Side-chain swaps in a nanobody against a HicA family toxin

Target, a type II toxin-antitoxin system HicA family toxin from the Parcubacteria group: MPEEDKIQRKELWRSLNNVRQGDWEKAGKRLGLDVFRYYGKGDHYVIRDPAYPDPSDYRGLITTVDKALNKISNQKIFKQILNCGIPEDNIWRALKMLK

Starting binder, a nanobody (VHH): QVQLVESGGGLVQAGGSLRLSCAASRSDYTIFRAGWYRQAPGKQRELVADIKTERNINYADSVKGRFTIARDNAKNTAYLQMNSLKPEDTAVYYCNAWVTNGLSIFLWGQGTQVTVSS

Backbone model:
Amino acid sequence: MPEEDKIQRKELWRSLNNVRQGDWEKAGKRLGLDVFRYYGKGDHYVIRDPAYPDPSDYRGLITTVDKALNKISNQKIFKQILNCGIPEDNIWRALKMLK
Amino acid sequence: QVQLVESGGGLVQAGGSLRLSCAASRSDYTIFRAGWYRQAPGKQRELVADIKTERNINYADSVKGRFTIARDNAKNTAYLQMNSLKPEDTAVYYCNAWVTNGLSIFLWGQGTQVTVSS
């Protein structure tokens, strides 16, 4: 990876404090992940692995996206999606933070 | 329209081997995560093996030591090497993968029959 791209990725990582719940919903859908909204429990989303389409299958849970997000929680969400095998730059593009 | 294509299934005697392949139908798509699942008649689809990252590879207990999942980036293909096959391995085997040519799409293959005779 060229040095300029490494600097850009560090800047993107620091900008995760700006990512909101709706951005993750849209990113999840753009990545082909299963996204569900839960109303009456703090109004959060669940992002699931489409390899496990049954919502009751615990193996399909990737992460939850609460309404109150900060840099640390967004970084955790990002890492959980990475661990599913989705390349880093695909996640940045799905967030509309990289072209 | 891009699809995943499985190959390598068939009929084999117990103790035999098969190698399943999973490739994108269009060369302008790259596979970056793959898994193999199987479904026998009357049963739910179950994980056989997946390779999510180099450090996140999982196998069902029933196939550990007999099956090996791998990705060949040069051929843009995922493989399942199945050794020491048993009649209980008889099922339709499905691959799944993410493929990309800029946008990422999650796909299931159509399935390939593996039949292991005693």

The site comprised the target's helical residues K29 to L31, L82 to C84 and N90, and its loop residues G32, L33, D49 to Y52 and G85 to P87. Numbering is sequential along each chain, not by an antibody scheme. All structures and effects on binding were predicted, not measured, and are best read as informed guesses. Each candidate was made from the running best, initially the starting binder, and compared with it. Swaps always refer to binder residues.

Candidate 1. I31->M changed a CDR1 residue with no steady target contact, and S104->A removed a CDR3 hydroxyl from a residue that hydrogen-bonded to target N90. With these swaps, the binder was predicted to bind more avidly, and it became the running best. M31 also stayed clear of the target, while A104 rested against target L31 and binder R33 gained packing on target C84. A methyl group plausibly suited the leucine, although neither swap was tested alone.

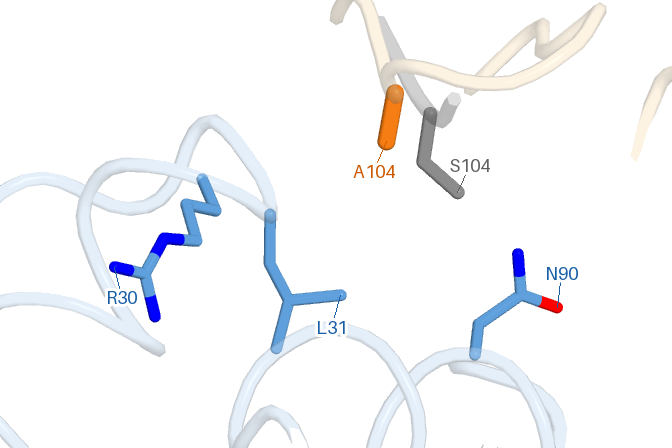
S104->A near target R30, L31 and N90, with the old side chain gray, the new one orange and target residues blue. Only one of the repeated predictions is pictured each time, with dashes for its possible hydrogen bonds; some don't hold up in repeat predictions, and the text doesn't count them.

Candidate 2. F32->H, in CDR1, replaced a ring that lay against target I86 and P87. The modelled complex appeared more stable than the running best, and the swap was kept. H32 touched only P87, and binder R33 lost its packing on target C84, but binder T53 reached target N83 and the backbone of binder G102 hydrogen-bonded to target N90. The benefit may have come from these adjustments elsewhere.

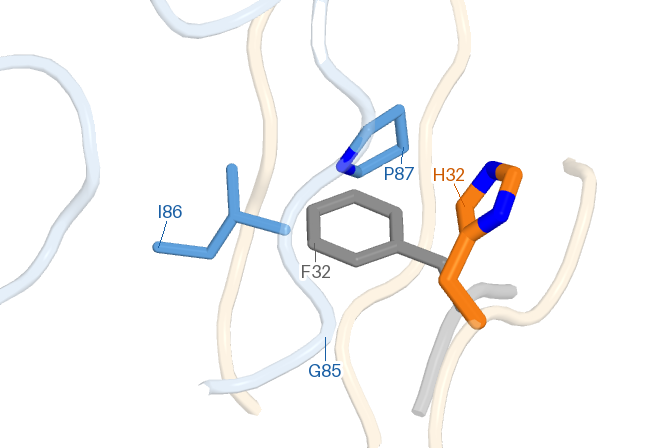
F32->H beside target G85, I86 and P87.

Candidate 3. H32->F changed the ring on target P87, while T100->I and L103->F changed CDR3 residues that grazed target N90 and, for T100, also P87. The predicted verdict for binding was impairment, and the swaps were dropped. F32 stayed on P87, I100 pressed against P87 and N90, and F103 found no steady partner. Binder G102 lost its hydrogen bond to N90, so the added bulk may have displaced the loop.

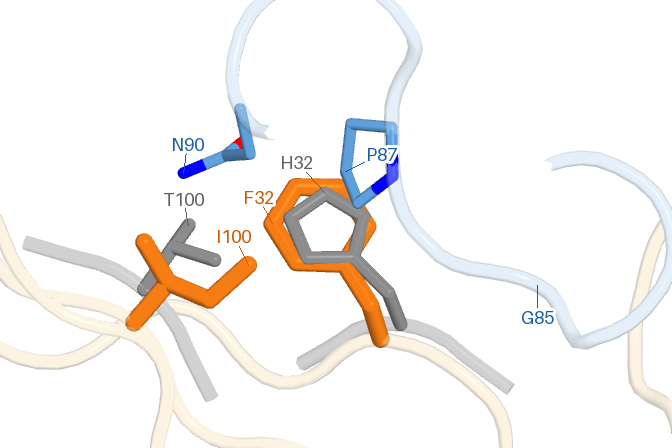
H32->F and T100->I with target G85, P87 and N90.

Candidate 4. R33->K altered the CDR1 residue that formed a salt bridge with target D49 and a hydrogen bond to the target C84 backbone. In CDR3, G102->S and L103->E altered residues that met target N90 through a backbone hydrogen bond and a glancing touch, respectively. These swaps rendered the binder far less potent in the prediction and were discarded. K33 kept the salt bridge and lay against target G85, but the C84 bond was gone. S102 and E103 made no steady contact, and binder Y37 and T53 left target Y52 and N83. Lysine may have lacked arginine's ability to bond with separate partners at once, though the CDR3 swaps could also have been responsible.

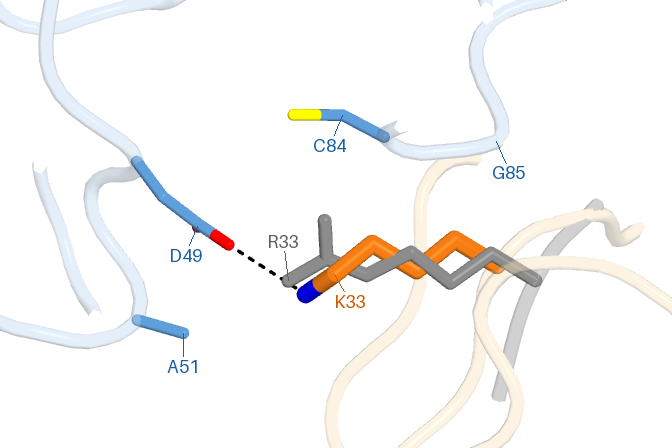
R33->K among target D49, A51, C84 and G85.

Candidate 5. H32->F changed the ring on target P87, and K52->R changed a CDR2 residue lying against target C84. W98->F changed a CDR3 residue that hydrogen-bonded to the target L31 backbone and packed against target L33, P50 and I86. The binder was now expected to bind more readily, and all three swaps were carried forward. F32 covered target I86 and P87, R52 added a salt bridge to target D49, and F98 traded the hydrogen bond for contact with target G32. Binder L103 and the A104 backbone engaged target R30, and binder R33 regained its C84 packing, while binder T53 and G102 lost their contacts. The smaller ring may have let CDR3 settle closer, but this candidate alone could not apportion the credit.

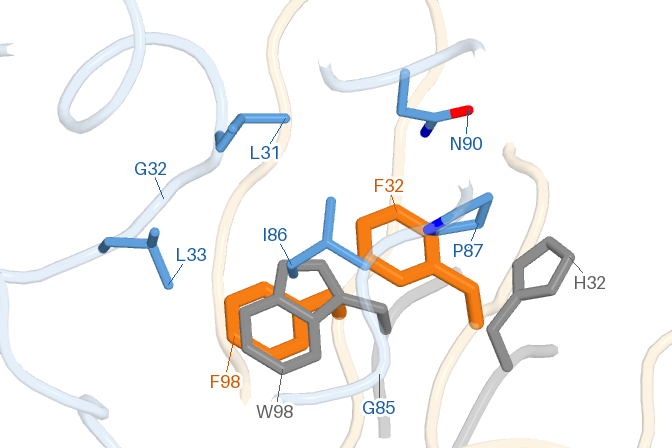
W98->F and H32->F with target L31, G32, L33, I86 and P87.

Candidate 6. R33->L and R52->S removed the arginines that paired with target D49 and touched target C84, and F106->N removed a CDR3 ring from target P50 and A51. With these swaps, the binder was predicted to bind far less avidly, and none was retained. No reliable pose emerged, so new contacts could not be assigned. Losing the charge pairing and a nonpolar contact together probably left too little to hold the binder in place.

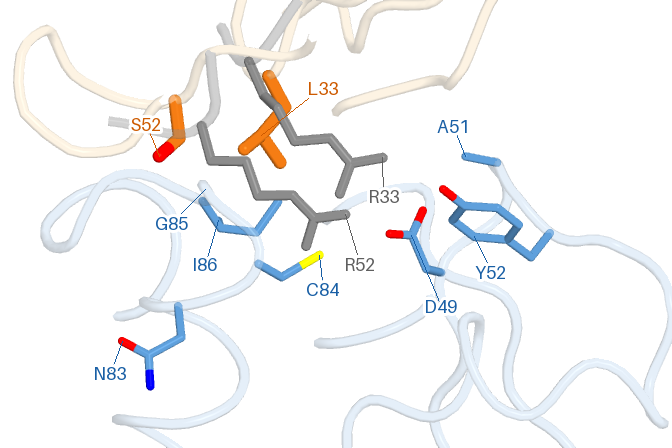
R33->L and R52->S, overlaid on the earlier design's pose, near target D49, Y52, N83 and C84.

Candidate 7. L103->T, A104->F and F106->M all fell in CDR3. L103 had touched target R30, and F106 target P50 and A51. A104 had rested on target L31, with backbone hydrogen bonds to target R30 and G32. The modelled complex appeared far less stable than the running best, which stood. T103 lost contact, M106 stayed on P50 and A51, and F104 spread over target L31, I86, P87 and N90 without the backbone bonds. Binder Y37 moved from target Y52 to the A51 backbone, and binder L47 and D50 met Y52 instead. The new packing apparently did not make up for the disturbed fit.

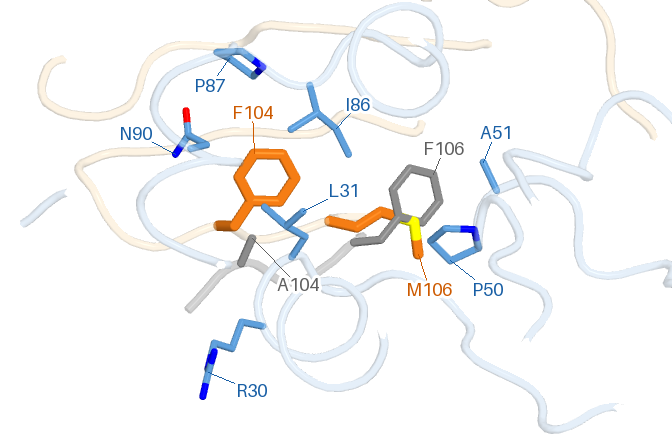
A104->F and F106->M with target R30, L31, P50, A51, I86 and P87.

Candidate 8. F98->W enlarged the ring seated against target G32, L33, P50 and I86. The computed verdict for binding was impairment, so F98 stayed. W98 hydrogen-bonded to the target L31 backbone but lost G32 and I86, and binder A104 lost its backbone bond to G32. This lone swap suggested that a snug fit here mattered more than the indole's hydrogen bond, and that W98->F had helped candidate 5.

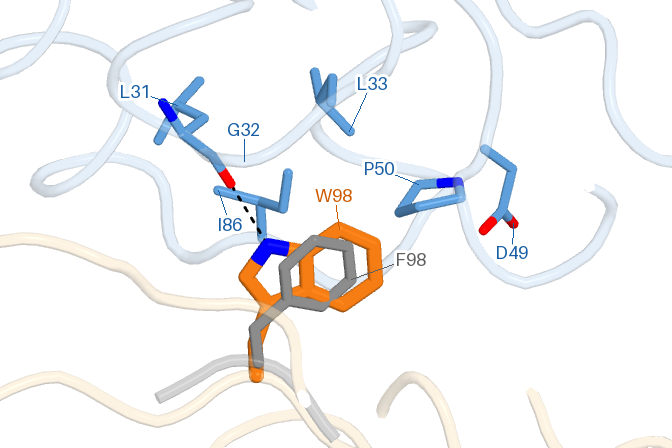
F98->W among target L31, G32, L33, P50 and I86.

Candidate 9. F98->K put a flexible, charged side chain in place of the same ring on target G32, L33, P50 and I86. The swap rendered the binder far less potent in the prediction and was rejected. The binder could not be placed with confidence. Burying a charge among these nonpolar groups was probably costly, even with target D49 nearby.

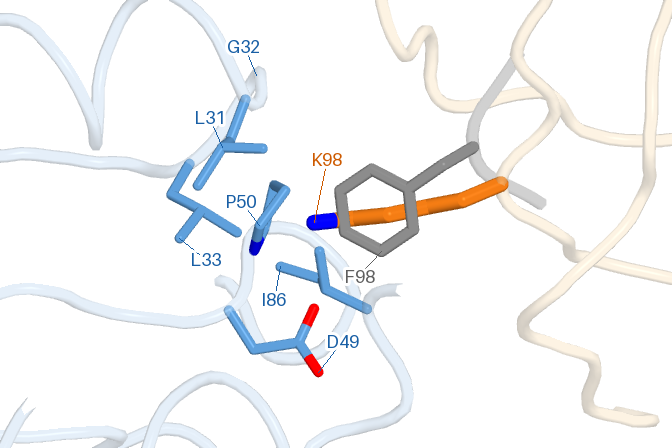
F98->K with target L33, D49, P50 and I86.

Candidate 10. F32->Y added a hydroxyl to the ring on target I86 and P87, F98->W enlarged the ring on target G32, L33, P50 and I86, and I105->E changed a CDR3 residue that brushed target G32. The binder was now expected to bind far less readily, and the running best was unchanged. Y32 kept the old contacts, E105 had no steady partner, and W98 behaved as in candidate 8. The larger loss implicated Y32 or E105 as well, but the contacts did not show why.

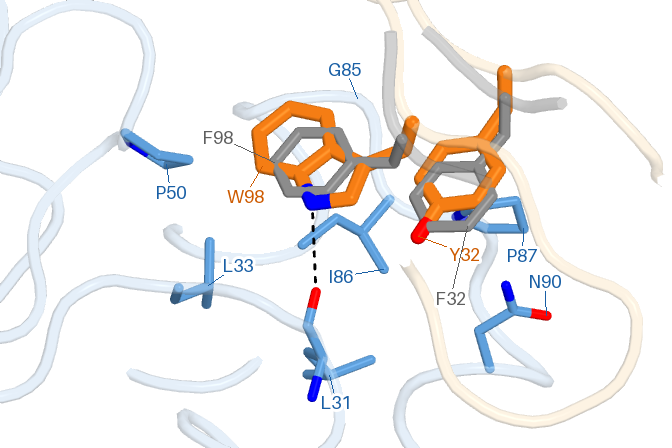
F98->W and F32->Y with target L31, L33, P50, I86 and P87.

Candidate 11. N56->G removed a CDR2 side chain that hydrogen-bonded to the target N83 backbone. With this swap, the binder was predicted to bind about as before, and N56 was retained. G56 made no steady contact, binder R52 lost its salt bridge to target D49, and binder R33 lost its packing on target C84. None of these interactions therefore seemed essential, perhaps because R33 still paired with D49.

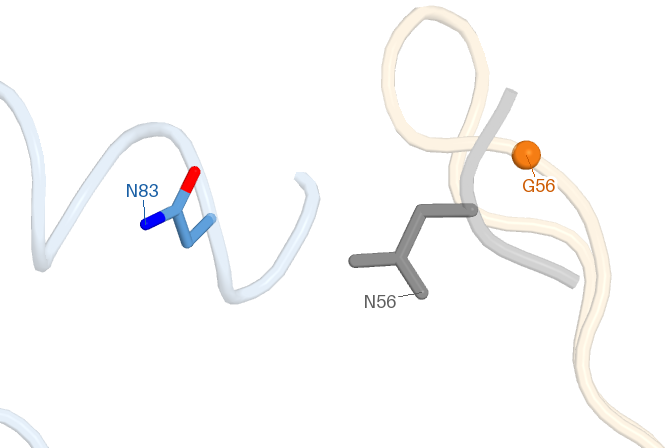
N56->G beside target N83.

Candidate 12. F32->D replaced the ring on target I86 and P87, and L103->M replaced the leucine on target R30. A104->L enlarged the residue that touched target L31 and bonded through its backbone to target R30 and G32. The modelled complex appeared less stable than the running best and was set aside. D32 touched only P87, M103 merely grazed target N90, and L104 moved to I86 without the backbone bonds. As in candidate 7, a bulkier residue 104 may have pushed the backbones apart, and aspartate was probably a poor match for a nonpolar surface.

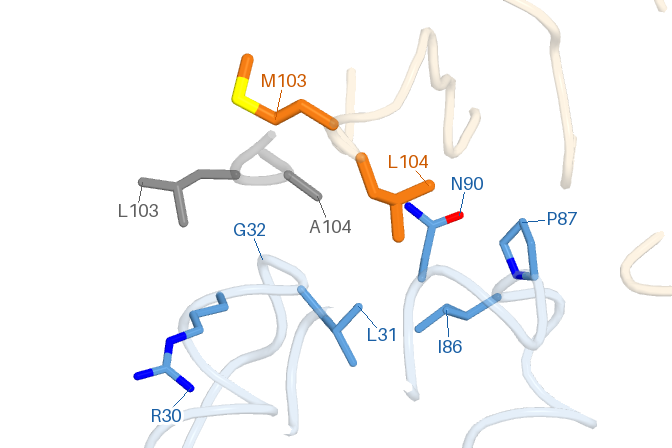
A104->L and L103->M with target R30, L31, G32, I86 and N90.

Candidate 13. T53->S trimmed a CDR2 residue that lightly touched target L82 and G85, and F98->W enlarged the ring on target G32, L33, P50 and I86. The predicted verdict for binding was impairment, and neither swap was kept. S53 had no steady contact, W98 again bonded to the target L31 backbone, and binder A104 again lost its bond to G32. The tryptophan alone could have accounted for the result.

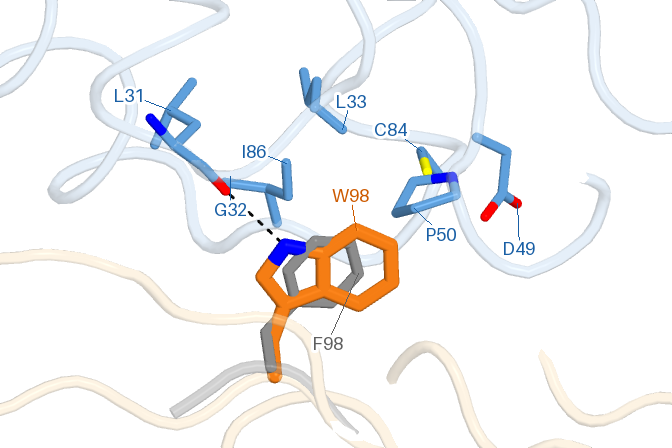
F98->W with target L31, G32, L33, P50, C84 and I86.

Candidate 14. F32->R replaced the ring on target I86 and P87, and F106->Y added a hydroxyl to the ring on target P50 and A51. The pair rendered the binder far less potent in the prediction and was discarded. R32 touched only P87. Y106 kept its partners, but the pose shifted: framework Y37 left target Y52 for A51, and binder L47 and D50 met Y52. The hydroxyl may have been hard to accommodate, although the arginine could have contributed.

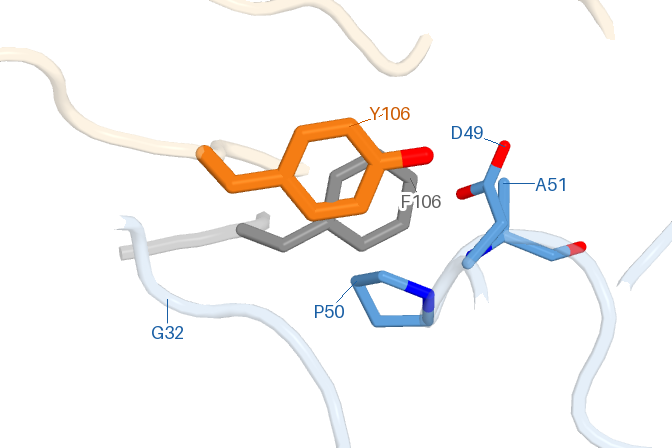
F106->Y near target G32, D49, P50 and A51.

Candidate 15. F98->W changed the ring on target G32, L33, P50 and I86, and F106->Y the ring on target P50 and A51. The binder was now expected to bind far less readily, and the running best stood. W98 and Y106 hydrogen-bonded to the target L31 and A51 backbones, respectively, but each packed only against P50, and binder Y37 again left target Y52. The loss exceeded that with F98->W alone, suggesting that tyrosine carried its own cost despite its hydrogen bond.

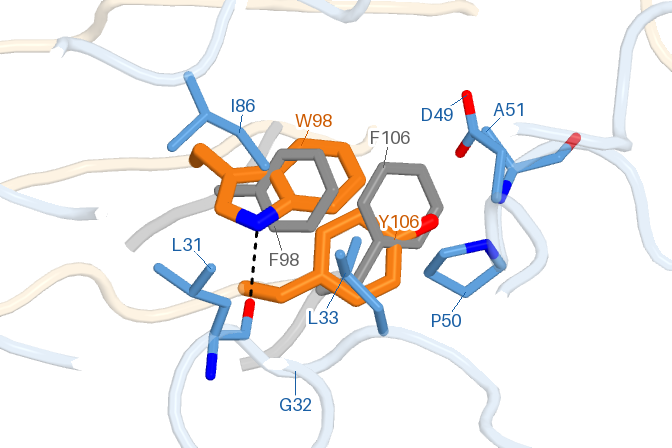
F98->W and F106->Y with target L31, L33, P50, A51 and I86.

Candidate 16. F106->M replaced the ring on target P50 and A51 with a flexible nonpolar chain. With this swap, the binder was predicted to bind far less avidly, and F106 stayed. M106 touched only P50, binder F98 lost target G32, and binder Y37 moved from target Y52 to the A51 backbone. Nonpolar character alone was apparently insufficient, and the phenyl ring's shape probably helped to position the neighboring contacts. This swap could also have explained much of the loss in candidate 7.

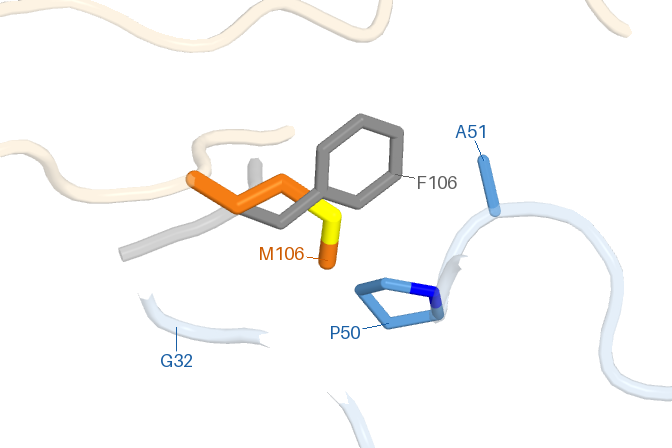
F106->M near target G32, P50 and A51.

The overall best was candidate 5, which differed from the start by I31->M, K52->R, W98->F and S104->A. It was predicted to bind far better than the starting binder, through a confidently modelled interface.

Final binder: QVQLVESGGGLVQAGGSLRLSCAASRSDYTMFRAGWYRQAPGKQRELVADIRTERNINYADSVKGRFTIARDNAKNTAYLQMNSLKPEDTAVYYCNAFVTNGLAIFLWGQGTQVTVSS

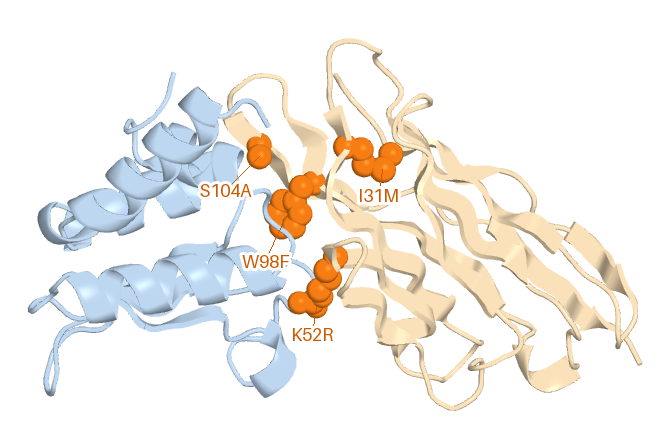
The final complex, with the target pale blue, the binder pale orange and the side chains that differ from the start as orange spheres.

The predictions favored an interface built around two CDR3 phenylalanines: F98 against target G32, L33, P50 and I86, and F106 against target P50 and A51. They also favored a small residue at binder position 104, where alanine rested on target L31 and its backbone bonded to target R30 and G32. Binder R33 paired with target D49 and bonded to the C84 backbone, although its importance was never tested alone. In the framework, Y37 held target Y52 and W108 touched target A51. Binder position 32 accepted a neutral ring over target P87, whether phenylalanine or histidine, while the N56 hydrogen bond and the R52 salt bridge appeared dispensable.

The predictions disfavored tryptophan and especially lysine at binder position 98, and every replacement tried at 106. Bulk at 104, charge at 32 and loss of R33 appeared only in poorer candidates, though always alongside other swaps. Overall, the modelled site rewarded closely fitting nonpolar side chains more than added hydrogen bonds that disturbed that fit.